Redesigning a minibinder for Regulator of ribonuclease activity A

The target is Regulator of ribonuclease activity A, from Gammaproteobacteria.

Target sequence: MEYNTSALCDIYLDQVDVVEPMFSNFGGCASFAGQITTIKCYEDNGLIRETLEQDGLGRILLIDGGGSLRRALIDAELAALAEENEWEGIVVYGSVREVDELEEMSIGIQAIASIPVGATSQGIGEVDIPVNFGGVTFLPEDYLYADNTGIIISQEPLSADLGEEEEDELL

Starting binder sequence: MSPAERRRVARNRRYLAEIDREFARGGTITPADKERARRKILHLLRVLKGDDSPEAVAERDALRDLHRWVMAQ

Backbone model:
Amino acid sequence: MEYNTSALCDIYLDQVDVVEPMFSNFGGCASFAGQITTIKCYEDNGLIRETLEQDGLGRILLIDGGGSLRRALIDAELAALAEENEWEGIVVYGSVREVDELEEMSIGIQAIASIPVGATSQGIGEVDIPVNFGGVTFLPEDYLYADNTGIIISQEPLSADLGEEEEDELL
Amino acid sequence: MSPAERRRVARNRRYLAEIDREFARGGTITPADKERARRKILHLLRVLKGDDSPEAVAERDALRDLHRWVMAQ
């Protein structure tokens, strides 16, 4: 396990924003972290596709989908694209689909629901803007940490070396 | 090993092969790649822990050498 949001909160509570507990893990990697790239879009995943086609550089794509439960913004094809292009994860204020395939991917995927209906792909929305959901304002390049307990955000990187004794044993 | 873990191992090996090429040619890596490489090395060492096959022993030794170089960057 690489990240523990409970342990990070025990140390950094006054430096983090805690996202309201409305998300579930759909990906094969429940513990993940990275700097975010933000998108705001509504029932349209064209910008999501364009963004995931770029080198992720270990970042997380954070999507304000308006909380729509009507059309899935992320499917297996987009998740595979994210995995191939070195994204660490995707967080969707909205829906996903093809969840059996998502759980086999080696990235983090959190969303509020699943729905089998897909989104349009016209490229409508905005990239690299502040977004607000879950009681938190997310700024581009904030640091996100997620696991099965929850999601936290920090403006500064937190110490990720919580298992230094384990590291000594491996090395 | 689950399908997701197999994909993660393969992905991490691919990334570290690129880092290892920088090591072999006496190059450098960015601070961001230093941290990414460190995490991925430790992940693979954890996956290989307790595997006594000659292949796993060799890979762990190579990962430890790479870790030493990465941390010196």

Every structure and binding outcome described here is a computational prediction, not a measurement.

Does R7E+H67Y affect how the binder binds the target?

Prediction: It seems to, and binding weakens. In the starting design, Arg7 on the binder's first helix forms a salt bridge with target Glu83, while His67 on the third rests against target Leu171. The variant has no reliable docked structure. Placing a negative charge opposite Glu83 is a plausible cause, though this round cannot separate the two substitutions.

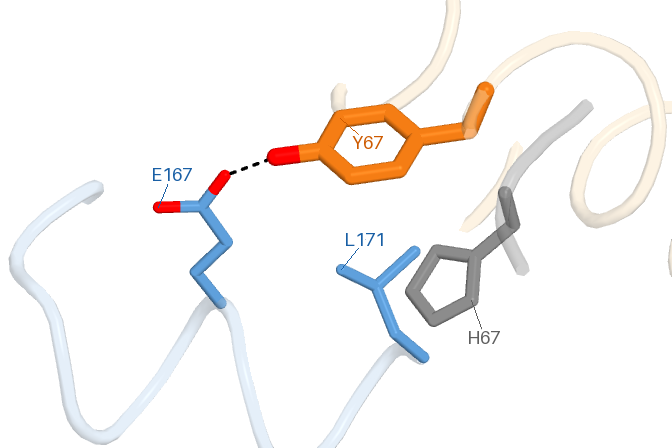
H67Y near target Glu167 and Leu171, with the old side chain in gray, the new one in orange and target residues in blue. These views use one predicted model apiece and draw its polar contacts as dashes; a bond that most other predictions lack is treated as absent in the text.

Does E35V+R36N raise, lower or preserve binding?

Prediction: It lowers it. Both positions lie on the binder's second helix. Glu35 has no consistent partner, but Arg36 leans on target Leu57 and pairs with Glu86. The variant cannot be placed with confidence. Asparagine lacks arginine's reach and charge, which may account for the decline, although Val35 could contribute.

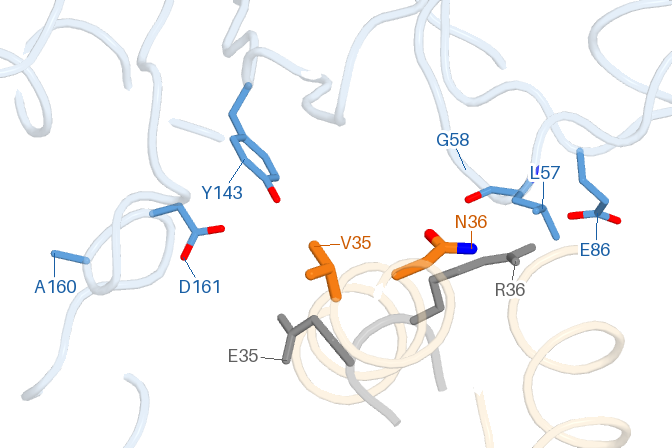
R36N and E35V, with target Leu57, Gly58, Glu86 and Tyr143.

How does P3L+L42E stack up against the working design, still the starting sequence?

Prediction: It falls behind. Binder Pro3, early in the first helix, touches target Glu104, and Leu42 on the second lies against target Glu167 and Leu171. No clear binding arrangement emerges. Glutamate at 42 would put a negative charge beside an acid and a hydrophobic side chain, probably a poor match for both, but P3L is not tested separately.

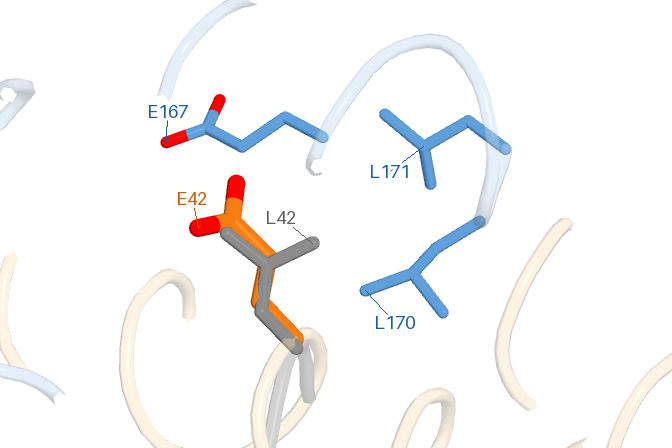
L42E laid onto the earlier design's pose, near target Glu167, Leu170 and Leu171.

Does R8S+R11W change how well the binder holds the target?

Prediction: Apparently so, with a weaker hold. On the binder's first helix, Arg8 touches target Ser106. Arg11 does much more: it contacts target Glu83, forms salt bridges with Glu86 and Glu88, and hydrogen bonds to the Trp87 backbone and to Ser106. The variant's placement is uncertain. Tryptophan could hardly reproduce that polar network, and the pair removes two positive charges facing an acidic surface.

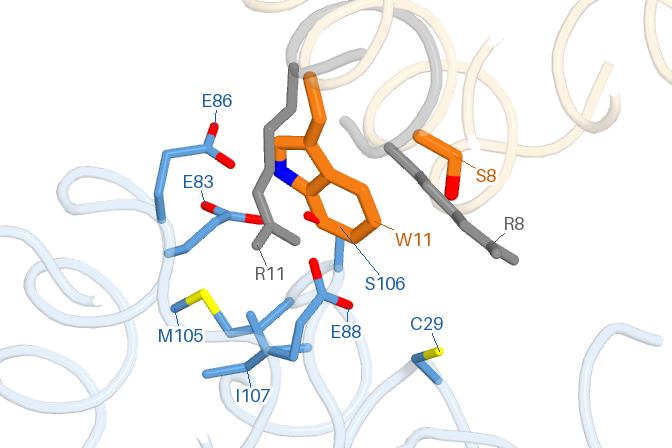
R11W and R8S laid onto the earlier design's pose, near target Glu83, Glu86, Glu88 and Ser106.

Does A4H+R38G strengthen, weaken or maintain binding?

Prediction: It weakens it. Ala4, on the binder's first helix, sits against target Gly28 and Glu104, and Arg38, on the second, pairs with target Glu167. The variant finds no dependable pose. Histidine may crowd alanine's spot, while glycine gives up the salt bridge and tends to destabilize helices. Either could be responsible.

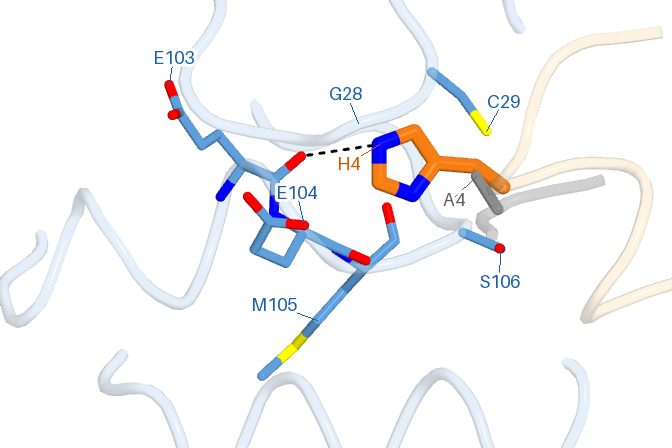
A4H, with target Gly28, Cys29, Glu104 and Ser106.

How does L45E compare with the working design on binding?

Prediction: It is far behind. Leu45 on the binder's second helix makes a leucine-to-leucine contact with target Leu170, and with glutamate there, the complex is no longer confidently modelled. This substitution comes alone, so the position evidently matters. The likely explanation is that it trades hydrophobic packing for a negative charge near the target's acidic C-terminal stretch.

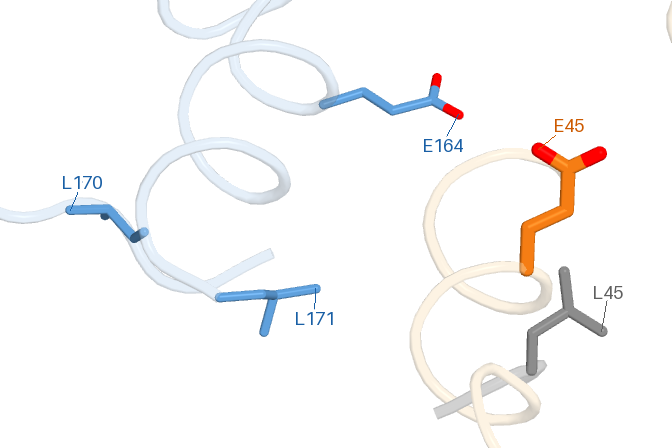
L45E, with target Glu164, Leu170 and Leu171.

Does R8I+R36V+L42M have any effect on binding?

Prediction: It seems to, for the worse. Binder Arg8 had touched target Ser106, Arg36 had engaged Leu57 and Glu86, and Leu42 had rested on Glu167 and Leu171. The variant has no convincing bound arrangement. Methionine is a mild replacement for leucine, so losing two arginines looks the likelier cause, though no substitution is isolated.

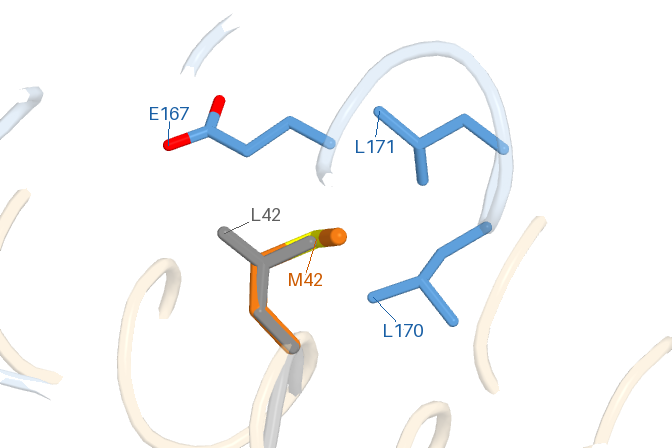
L42M laid onto the earlier design's pose, near target Glu167, Leu170 and Leu171.

Does R7W raise, lower or preserve binding?

Prediction: It lowers it. Tryptophan cannot keep the salt bridge between binder Arg7 and target Glu83, and the docking becomes uncertain. Together with the first round, this suggests that the position needs its positive charge, since even a neutral replacement costs something.

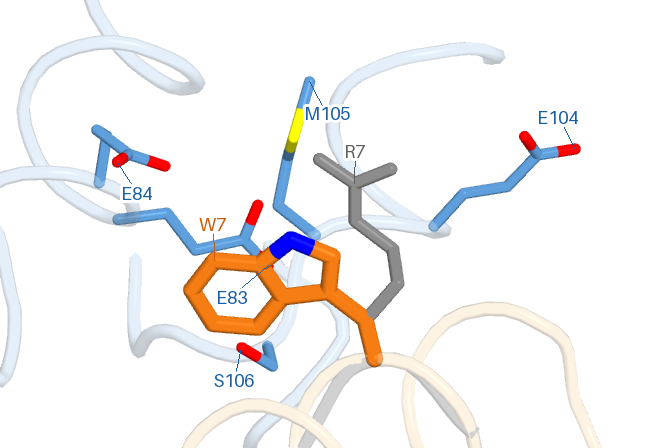
R7W laid onto the earlier design's pose, near target Glu83, Glu104 and Ser106.

How does E18R+E55A stack up against the working design?

Prediction: It is far ahead. Neither binder Glu18, on the first helix, nor Glu55, on the third, had a steady partner. Arg18 now forms a salt bridge with target Glu86, while Ala55 stays out of contact. Nearby, binder Glu5 and Arg8 gain contact with target Cys29, and Arg7 hydrogen bonds to the Glu104 backbone. Binder Ala4 leaves Glu104, and Arg11 lets go of Glu86 and Trp87.

The new salt bridge is an appealing explanation, but both substitutions also make the binder less negative, which should suit this acidic target. Both enter the working design.

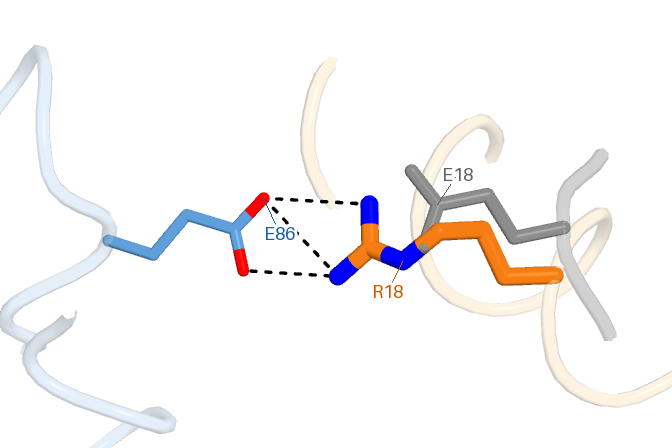
E18R, with target Glu86.

Does K40Y+H67Y+M71K affect how the binder binds?

Prediction: It seems to, and binding improves. Lys40 on the binder's second helix, by now paired with target Glu88, becomes a tyrosine that both hydrogen bonds to that residue and lies against it. On the third helix, Tyr67 keeps histidine's contact with target Leu171 and also reaches Glu167, with packing and a hydrogen bond. Lys71 only grazes Glu167, where methionine had no regular contact. Elsewhere, binder Arg11 trades its hydrogen bonds to target Ser106 for Trp87 and Glu88, Arg8 loses a salt bridge to Glu88, and Glu35 meets Tyr143.

Tyrosine's combination of ring and hydroxyl may suit both sites, though the credit cannot be divided. All three are kept. The return of H67Y also points to R7E as the likelier problem in the first round.

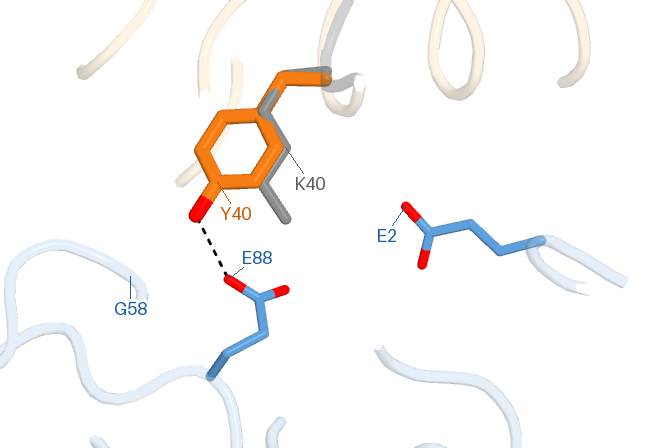
K40Y, with target Glu2, Gly58 and Glu88.

Does R11E strengthen, weaken or maintain binding?

Prediction: It weakens it sharply. In the working design, binder Arg11 hydrogen bonds to the target's Trp87 backbone and pairs with Glu88. The variant has no trustworthy pose. Glutamate cannot donate that hydrogen bond and would probably be repelled by the surrounding acids. Like tryptophan earlier, it lacks the positive charge this site appears to need.

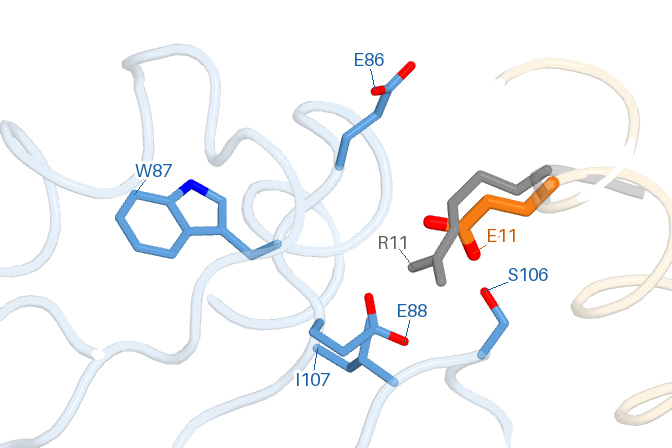
R11E laid onto the earlier design's pose, near target Glu86, Trp87, Glu88 and Ser106.

How does R46M compare with the working design?

Prediction: It is far behind. Arg46 on the binder's second helix forms a salt bridge with target Glu166. Methionine settles against target Leu170 instead, and binder Glu35 shifts from target Tyr143 to Pro157. The variant still docks, but the hydrophobic contact apparently does not make up for the lost charge pair.

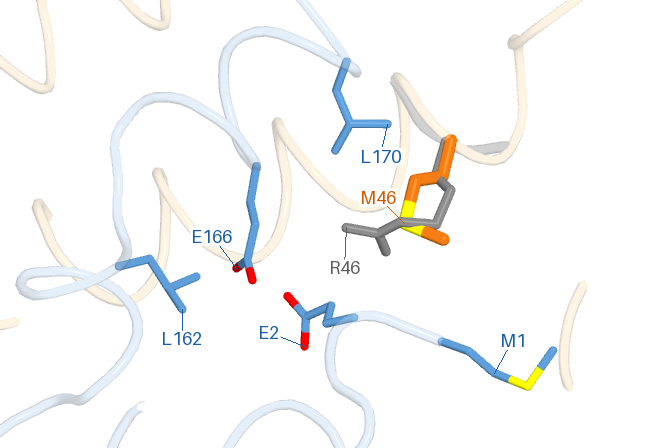
R46M, with target Glu2, Glu166 and Leu170.

Does N12Q change how well the binder holds the target?

Prediction: Apparently so, with a stronger hold. Asn12 on the binder's first helix had no steady partner, and the longer glutamine just brushes target Glu88. Binder Ala4 and Arg7 gain contact with target Ser106, and Arg11 returns to the Ser106 backbone, releasing Trp87 and Glu88. Glutamine's greater helix preference might help, but the contacts offer no clear explanation. N12Q joins the working design.

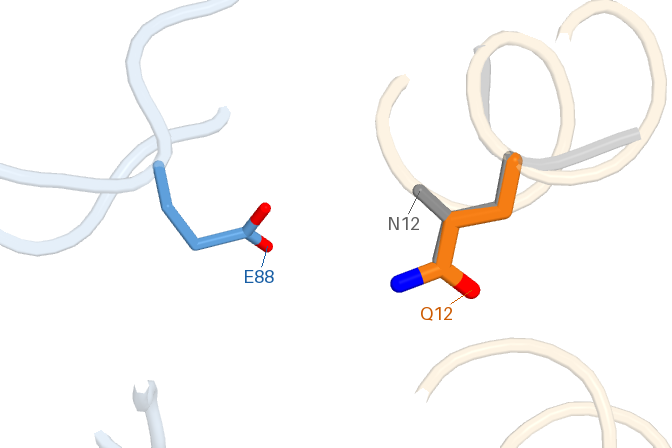
N12Q, with target Glu88.

Does R36E raise, lower or preserve binding?

Prediction: It lowers it greatly. Binder Arg36 lies along target Leu57 and Gly58 and forms a salt bridge with Glu86. After the charge reversal, no reliable complex emerges. Asparagine and valine here also fared worse, though alongside other substitutions. All three results fit a need for a long, positive side chain.

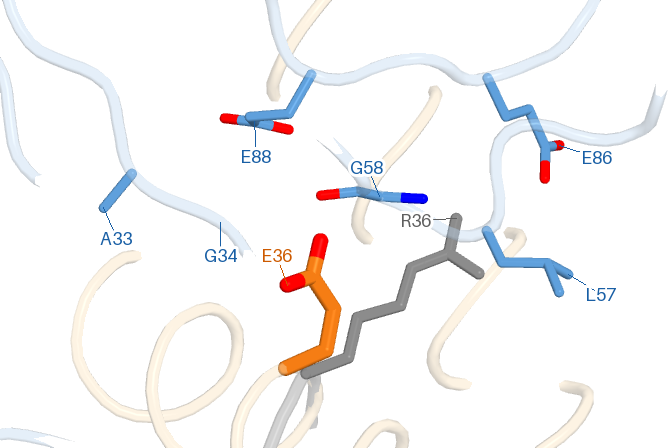
R36E, with target Leu57, Gly58, Glu86 and Glu88.

How does E35H+R38Y stack up against the working design?

Prediction: It falls behind. Binder His35 keeps glutamate's contacts with target Tyr143 and Pro157. Arg38 had touched target Ser159 and Ala160, hydrogen bonded to the Ser159 backbone and paired with Glu167, whereas Tyr38 only rests on Ser159. Binder Leu42 gains a contact with Glu167. The lost polar interactions at 38 are the likelier cause, consistent with the earlier glycine variant, but neither round isolates that position.

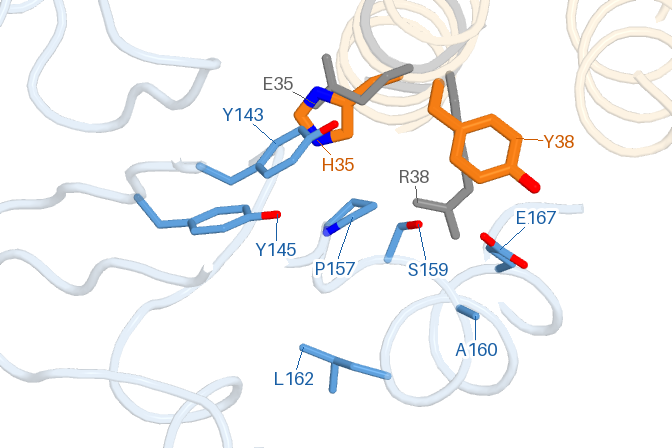
R38Y and E35H, with target Tyr143, Pro157, Ser159, Ala160 and Glu167.

The best design overall carries N12Q+E18R+K40Y+E55A+H67Y+M71K. It is predicted to bind far better than the starting design, with a confidently modelled interface.

Final binder sequence: MSPAERRRVARQRRYLARIDREFARGGTITPADKERARRYILHLLRVLKGDDSPAAVAERDALRDLYRWVKAQ

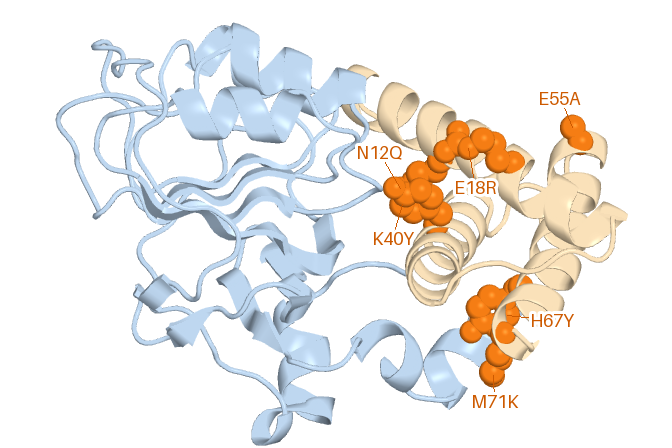
The final complex, with the target in pale blue, the binder in pale orange and side chains that differ from the start as orange spheres.

For this target, the predictions favor long, positive side chains facing its glutamates. Binder Arg7 pairs with target Glu83, Arg18 and Arg36 with Glu86, Arg39 with Glu88, Arg46 with Glu166, and Arg38 and Lys71 with Glu167. Arg11 ends up hydrogen bonded to target Ser106, and Arg64 to the backbone of Leu170 and Leu171. Single substitutions support keeping arginine at 7, 11, 36 and 46, while Arg39 and Arg64 are never varied.

The models also favor a hydrophobic residue at binder position 45, against target Leu170, and glutamine over asparagine at 12. Tyrosines at 40 and 67 combine packing with hydrogen bonds to target Glu88 and Glu167, though their support comes from a combined change. The things to avoid are acids at contact positions such as 11, 36 and 45, and swapping a salt-bridging arginine for a hydrophobic side chain, even one that finds a contact of its own.